# Reading mutations in a nanobody against a Clostridium protein

The target is a Clostridium protein, or possibly one domain of it: MAKQNKETTEERKIVKETKYCEVFKAVSIIDDDYYSSIEKIKVKSKNRDEIRFALYKDTFKMERQFIPRSLDLTEKQLLELFGKAIEGKVFSEEFVNLLREKLNKT

The starting binder is a 126-residue nanobody: QVQLVESGGGLVQAGDSLRLSCAASGRRLSSLTSGWFRQALGKEREFVAVINGLNGSTYYTDSVKGRFTISRDNAKNTVYLQMNSLKPEDTAVYYCARSLYDVPNSPLKESDVPYWGQGTQVTVSS

This is the structural model for those sequences.
């Protein structure tokens, strides 16, 4: 058994850190001066991974200024919420069909 | 209004070094994740290197690891690609890119890139 005989979870790089959380990954879309972002975070007080939905804005003073507040959920909570939204038809049928197509490409 | 301009390309010999620069105009681009792609004649454009806009970590395609270094100067809104030990296989048009895909240890895909430069030719003769 060589020095590498077990599957390892690679260390996660922190891309941004505040006193409340560590952020490991972020993706965004931009609309005018606003950034709508999904982020993988670790909440320090809970020592727990969550998914953050956050809003940022370009201002005269700063690019990507955080706009309080964010929505932070575990992946389990997020999945439960999406399931309820799909069943309750909060999303249009067109959106659900397009989302299904995106998921199939993974 | 928002532009990325590459410079520093040219004709060099195998084993030479070359440094590409990508200057951006526009306030929105100064802290974005930045990368380089290249396209050889008759081939699809391929990922080369990326520097994460949030923390500055880097990731490279395998064929350039150890030879190419991506870096940035946020004050100048400029990203660099230092290319050492150039090979004829590195001959391509090099494109700089800016992205909102802030995922470390991951290549960029073309679909992750809303902002592209015009490209600069690098030719490496044997």
């Amino acid at each position: 058994m060589a020095k590498q005989n077990k599957e390892t979870t690679e260390e996660r790089k922190i891309v941004k850190e505040t006193k409340y959380c560590e952020v490991f990954k972020a993706v965004s879309i931009i609309d005018d001066d606003y950034y709508s972002s999904i982020e993988k975070i670790k909440v320090k007080s809970k020592n727990r991974d969550e998914i953050r939905f956050a809003l940022y804005k370009d201002t005269f003073k700063m690019e990507r200024q955080f706009i309080p507040r964010s929505l932070d959920l575990t992946e389990k909570q997020l999945l439960e919420l999406f399931g309820k939204a799909i069943e309750g038809k909060v999303f249009s049928e067109e959106f659900v069909n397009l989302l299904r197509e995106k998921l199939n490409k993974t | 209004q928002v532009q990325l301009v590459e410079s520093g390309g040219g004709l060099v010999q195998a084993g030479d070094s070359l440094r590409l620069s990508c200057a951006a105009s526009g306030r929105r681009l100064s802290s974005l994740t930045s990368g380089w792609f290249r396209q050889a004649l008759g081939k699809e454009r391929e990922f080369v290197a990326v520097i994460n806009g949030l923390n500055g970590s880097t990731y490279y395609t395998d064929s350039v690891k150890g030879r190419f270094t991506i870096s940035r100067d946020n004050a100048k809104n400029t990203v660099y690609l230092q290319m050492n030990s150039l090979k004829p296989e590195d001959t391509a048009v090099y494109y700089c890119a800016r992205s909102l895909y802030d995922v470390p240890n991951s290549p960029l895909k073309e679909s992750d890139v809303p902002y592209w430069g015009q490209g600069t030719q690098v030719t490496v003769s044997s």

The site on the target includes strand residues V15, F24 to I30 and Y35, and loop residues K13, I14, D32, D33, D58 to F60 and M62 to R64. The nanobody's CDR3 pairs backbone to backbone with target A26 and S28, CDR2 lies against target I14 and V15, and CDR1 reaches target D33, D58 and E63. Numbering is sequential along each chain, with no antibody scheme.

All structures and binding changes here are computed by a model, and none is measured. Every mutation is in the binder, and each mutant is compared with the parent sequence, the best design up to that point.

## R28K/D102E

True or false: R28K/D102E and the parent sequence bind the target about equally? False; the mutant is predicted to bind worse.

In CDR1, binder R28 only grazes target E63, whereas lysine rests against it and hydrogen bonds to the backbone of target T59 and F60. In CDR3, E102 keeps the aspartate's contacts with target A26 and R64. However, binder R27 loses its salt bridge to target D58, which may outweigh the gains.

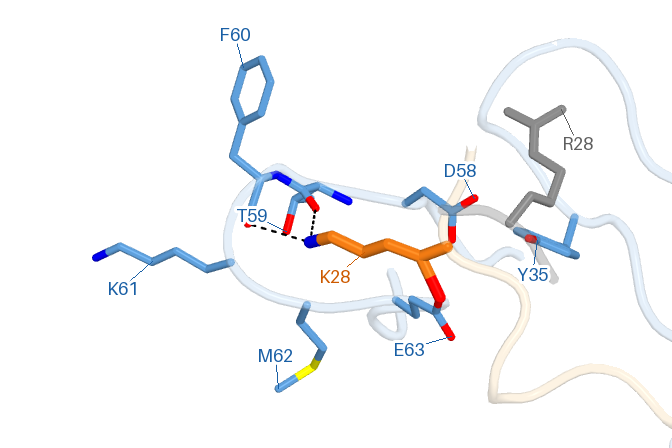
R28K near target T59, F60 and E63, with the old side chain gray, the new one orange and target residues blue. Throughout, dashed lines are the polar contacts of just the one model drawn; the text counts only contacts that most of the models share.

## R28S/N105Y

Does R28S/N105Y help, hurt or make no difference? It hurts predicted binding.

Binder S28 gains a hydrogen bond to target E63. In CDR3, Y105 packs and hydrogen bonds with target K13 as the asparagine does, and binder S57 now touches K13 too. These contacts do not explain the decline.

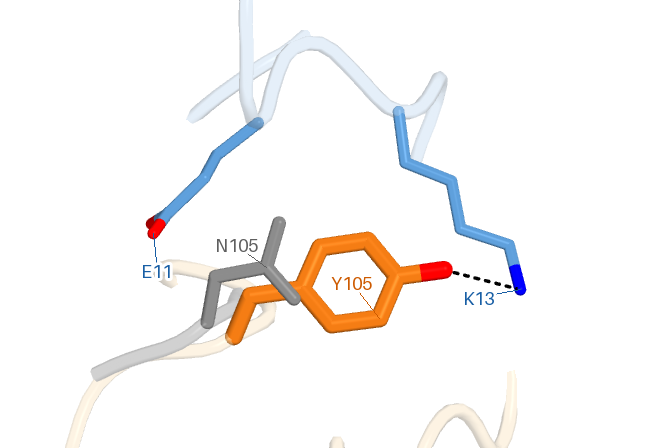
N105Y beside target E11 and K13.

## N105D/P114D

Does N105D/P114D improve binding to the target? Yes, the model predicts an improvement.

At binder position 105, a hydrogen bond to target K13 becomes a salt bridge, although the new charge also sits near target E10. CDR3 position 114 has no lasting target contact with either residue. The salt bridge is a plausible cause, but the two mutations are not separated here. Both join the parent sequence.

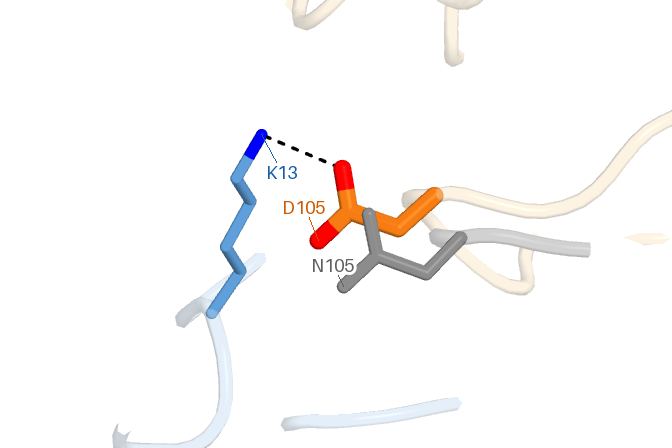
N105D beside target K13.

## N55D/P104V

Is binding preserved in N55D/P104V? No, predicted binding is greatly reduced.

In the parent sequence, binder N55 in CDR2 hydrogen bonds to the backbone of target I14 and lies against V15, while binder P104 rests on target K13 and V15. The model cannot place the mutant reliably, so its contacts are unknown. Both mutations disturb the same patch, and losing proline may also loosen CDR3.

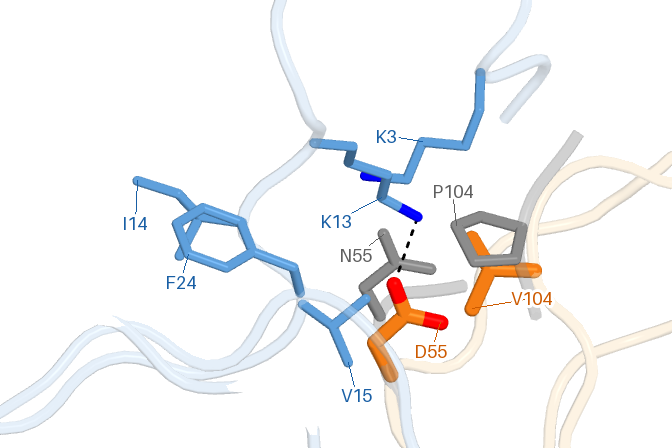
P104V and N55D near target K13, I14 and V15.

## D105M

Should D105M be avoided? Yes, computed binding drops sharply.

Binder M105 still lies against target K13 but cannot form a salt bridge. Elsewhere, binder R28 settles against target E63, and binder S31 exchanges one hydrogen bond to target R64 for another. This single mutation suggests that position 105 needs a polar partner for the lysine, even with target E10 nearby.

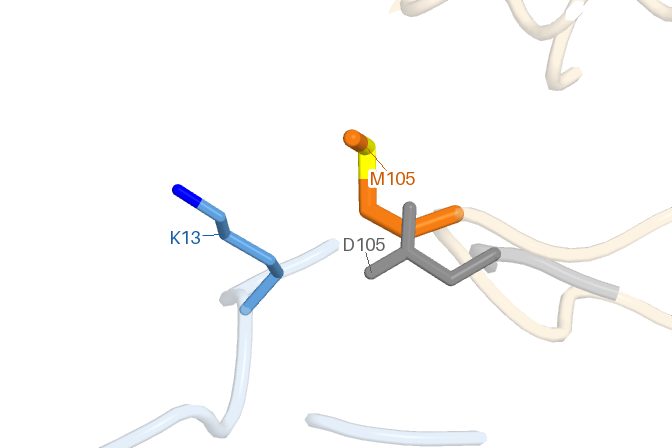
D105M beside target K13.

## L54I/L100N

L54I/L100N binds about as well as the parent sequence: true or false? False; it is predicted to bind far worse.

Binder L54 in CDR2 covers target V15. Binder L100 in CDR3 pairs with the backbone of target S28 and nestles among S28, I29, I30 and Y35. The mutant has no dependable modelled position. Polar asparagine probably suits that largely hydrophobic surface poorly, though the altered branching at 54 may contribute.

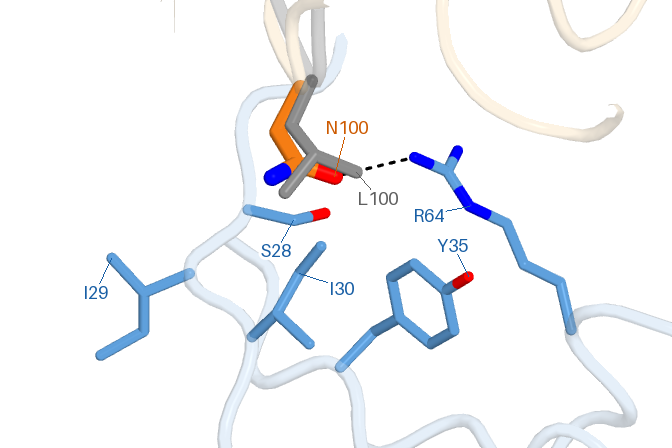
L100N among target S28, I29, I30 and Y35.

## N55D

How does N55D rate on its own: helpful, harmful or neutral? Harmful, according to the prediction.

Binder D55 stays against target V15 but loses the hydrogen bond to the I14 backbone. Unlike asparagine, charged aspartate cannot donate a hydrogen bond, and it may be costly beside a valine. The decline is smaller than with N55D/P104V, implying that P104V adds damage in that pair.

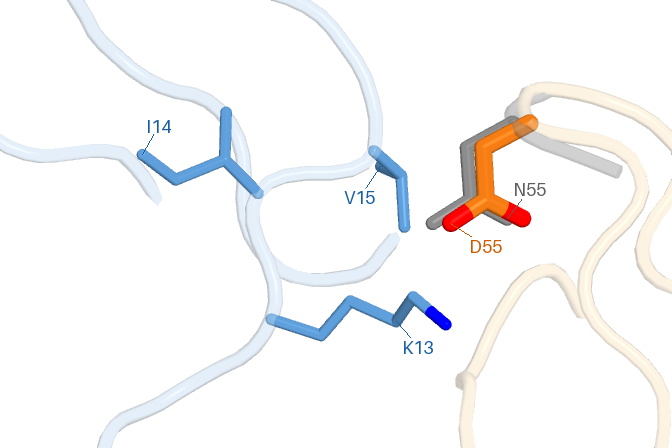
N55D near target K13, I14 and V15.

## S30N/V103L

Is S30N/V103L an improvement? Yes, it is expected to bind better.

In CDR1, binder N30 keeps the serine's hydrogen bonding to target E63 and adds packing against it. Binder R28 also closes on E63, while binder S31 lets go of it. In CDR3, L103 lies along target K25 as the valine does. Either larger side chain could fill the interface better, and both are carried into the parent sequence.

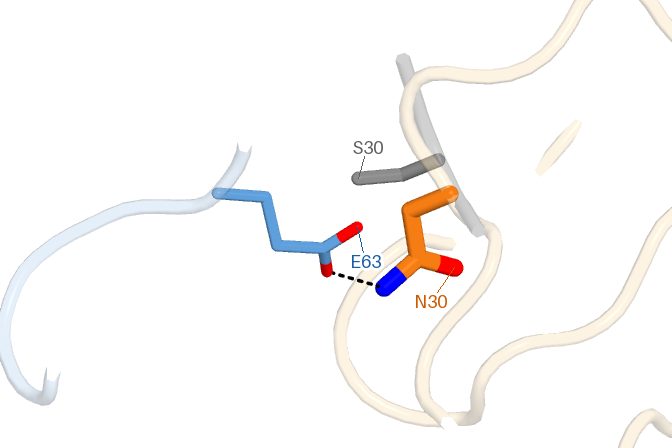
S30N beside target E63.

## N55S

Does binding hold up in N55S? Yes, predicted binding is essentially preserved.

In the current parent sequence, binder N55 simply rests on target V15. Serine keeps that contact and adds a backbone-to-backbone hydrogen bond with V15, for no clear gain. A small, neutral polar residue seems acceptable here. The parent sequence keeps N55.

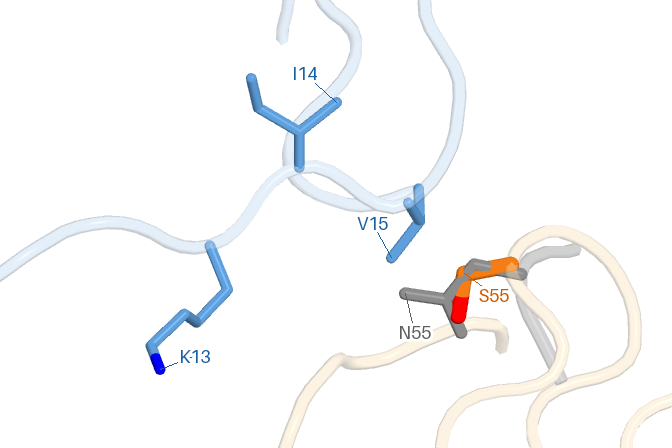
N55S near target K13, I14 and V15.

## R27I/Y101L

Is R27I/Y101L a pair to avoid? Yes, modelled binding falls steeply.

Binder R27 in CDR1 lies on target I30, hydrogen bonds to the backbone of target D32 and forms a salt bridge with target D58. Isoleucine retains only a faint touch on I30, and binder N30 loses its backbone hydrogen bond to target E63. In CDR3, L101 meets target V27 as the tyrosine does. Removing arginine from an acidic patch is the likelier cause, though it is not tested alone.

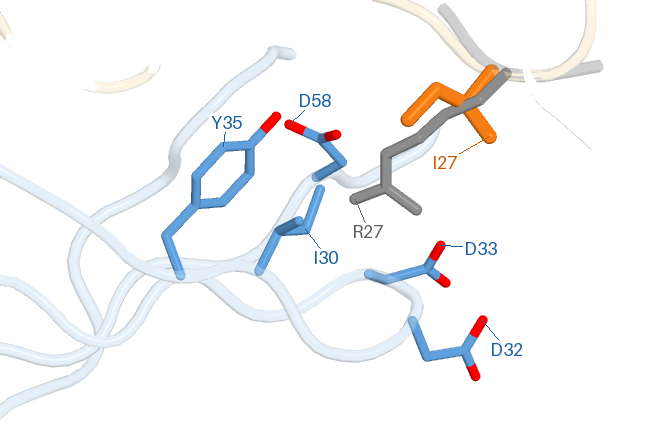
R27I near target I30, D32, D33 and D58.

## N55V/D102W

True or false: N55V/D102W roughly matches the parent sequence? False; its predicted binding is far weaker.

Binder N55 sits on target V15, while binder D102 pairs with the backbone of target A26 and forms a salt bridge with target R64. No convincing complex emerges for the mutant. Tryptophan removes the charge and may crowd the paired backbones, while valine removes a polar group at 55. Either could be responsible.

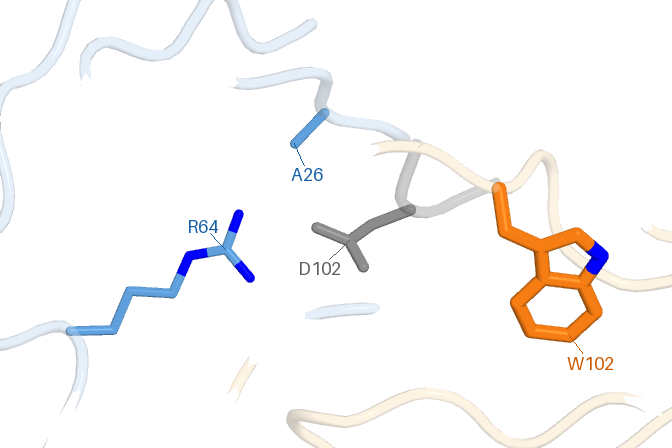
D102W near target A26 and R64, with the mutant laid onto the parent sequence's pose.

## L32I/S57T

Would L32I/S57T help, hurt or be neutral? It is predicted to hurt.

Binder position 32 in CDR1 only brushes target Y35 and R64 with either residue. In CDR2, binder S57 grazes target K13, and threonine makes no consistent contact. Such marginal differences do not account for the result.

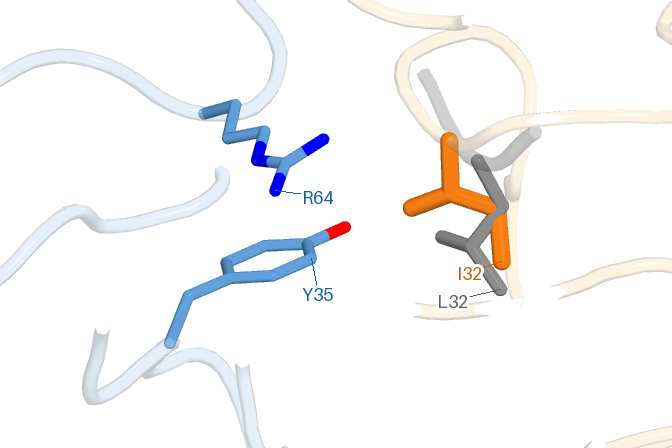
L32I near target Y35 and R64.

## R28K/L100V

Does R28K/L100V represent an improvement? No, it is a large predicted regression.

Binder K28 remains against target E63 but lacks the salt bridge that arginine makes in this parent sequence. Binder V100 still touches target S28, I30 and Y35, yet loses I29 and the backbone bond to S28. Binder L32 gains packing on target Y35. Valine may be too short for this site, but both mutations give up contacts.

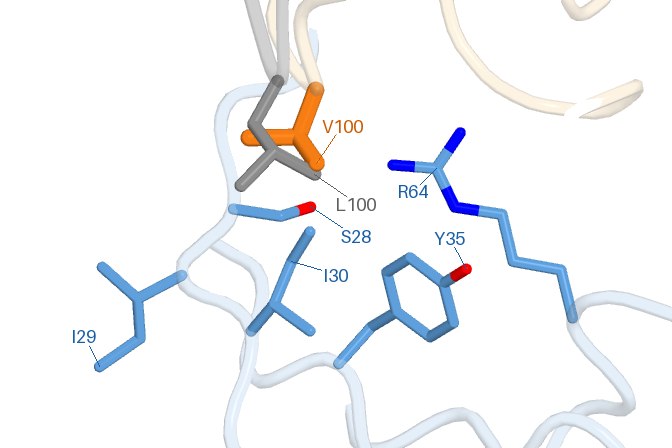
L100V among target S28, I29, I30 and Y35.

## L100I/L103F

Is binding retained in L100I/L103F? No, it is expected to be much weaker.

The model finds no reliable arrangement to replace binder L100 on target S28, I29, I30 and Y35, or binder L103 on target K25. Isoleucine is as hydrophobic as leucine but branches nearer the backbone, and phenylalanine is bulkier. Shape may therefore be the problem at either position.

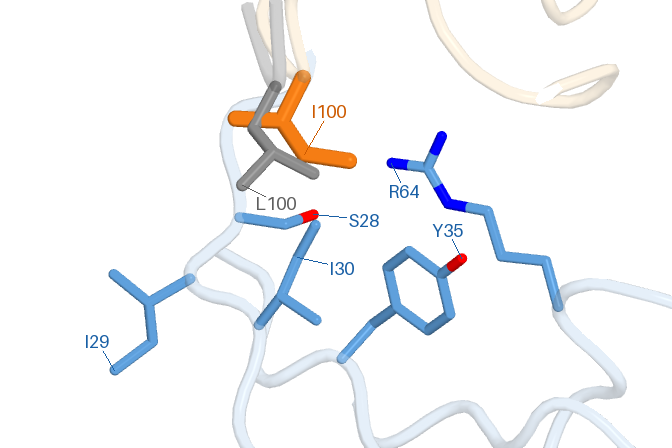
L100I among target S28, I29, I30 and Y35.

## R28H/L54G

Should a designer steer clear of R28H/L54G? Yes, predicted binding drops a long way.

Binder R28 packs and forms a salt bridge with target E63, whereas the shorter, mostly neutral histidine only skims target Y35 and D58. Binder G54 has no side chain to cover target V15 as leucine does. Binder N55 gains a backbone bond to V15, but binder D102 stops packing against target A26. Both CDR1 and CDR2 appear to lose their grip.

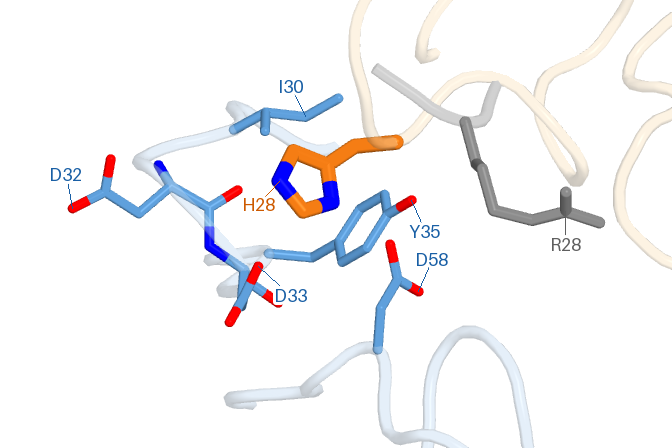
R28H near target Y35 and D58, with the old binder laid onto the new pose.

## D112Q

D112Q and the parent sequence bind about equally: true or false? False; the mutant is predicted to bind better.

Binder position 112 in CDR3 makes no sustained target contact before or after, and binder S31 loses a backbone hydrogen bond to target E63. The contacts leave the gain unexplained, though an effect on loop shape or overall charge is possible. D112Q enters the parent sequence.

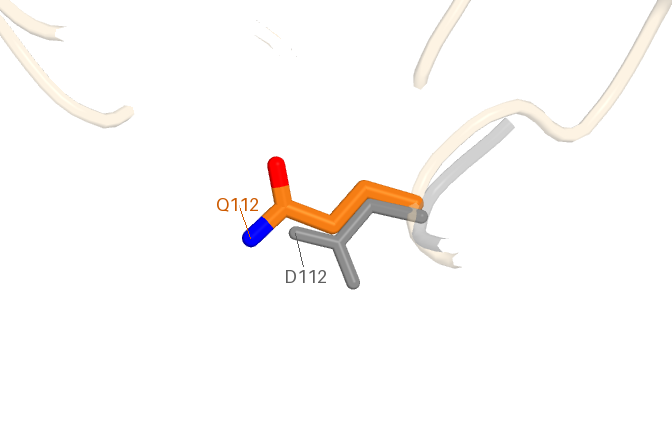
D112Q, with no target residue close enough to be drawn.

## N55M/L100E

Is N55M/L100E helpful, harmful or neutral? Very harmful to computed binding.

In this parent sequence, binder N55 hydrogen bonds to the target I14 backbone and touches V15, while binder L100 sits among target S28, I29, I30 and Y35. The mutant cannot be placed with confidence. Methionine cannot reproduce the asparagine's bond, and glutamate would put a charge on a hydrophobic surface, so both are suspects.

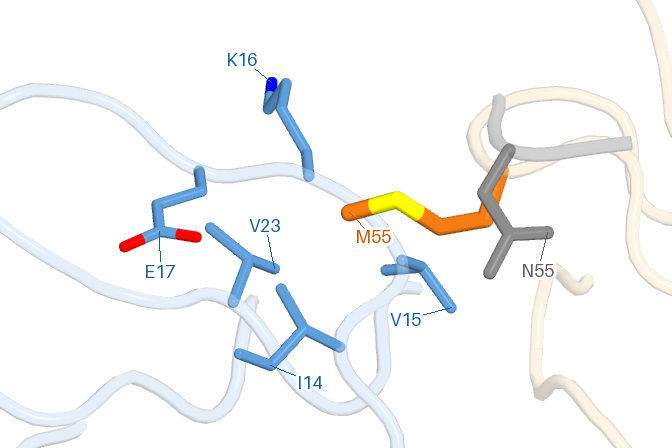
N55M near target I14 and V15, with the mutant laid onto the parent sequence's pose.

## What this target wants

The best design overall carries S30N, V103L, N105D, D112Q and P114D. It is predicted to bind far better than the starting nanobody, and its interface is modelled with confidence.

Its sequence is: QVQLVESGGGLVQAGDSLRLSCAASGRRLNSLTSGWFRQALGKEREFVAVINGLNGSTYYTDSVKGRFTISRDNAKNTVYLQMNSLKPEDTAVYYCARSLYDLPDSPLKESQVDYWGQGTQVTVSS

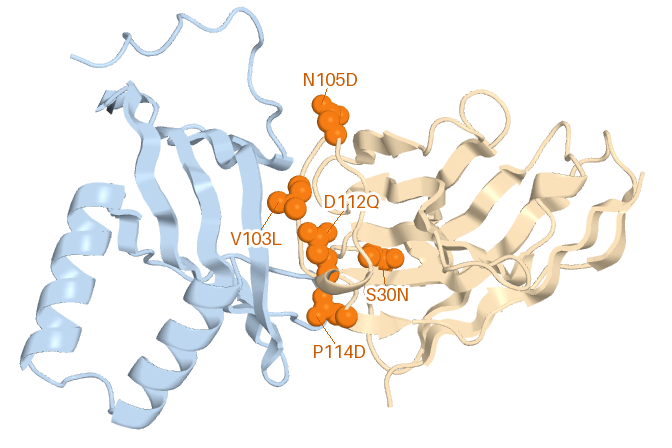
The final complex, with the target pale blue, the binder pale orange and side chains that differ from the start as orange spheres.

The predictions favor a CDR3 that runs along the target strand, with binder L100 and D102 bonding to the backbone of target S28 and A26. They favor leucine at 100 against target I29, I30 and Y35, and aspartate at 102 facing target R64. Every replacement of L100 fares far worse, though always alongside another mutation. Binder Y101, L103 and P104 supply packing on target V27, K25 and the K13/V15 patch. Aspartate is preferred at 105 beside target K13, although the final model shows packing there without the salt bridge.

In CDR1, the predictions favor arginines at 27 and 28 and asparagine at 30, facing the acidic loops around target D58 and E63. In CDR2, they favor leucine at 54 over target V15, and neutral asparagine or serine at 55. Binder Q112 is favored despite lying away from the interface.

The clearest changes to avoid, each tested alone, are D105M and N55D. Mutation pairs also warn against removing the CDR1 arginines, replacing P104, shrinking L54, putting tryptophan at 102, or changing the shape or polarity of L100.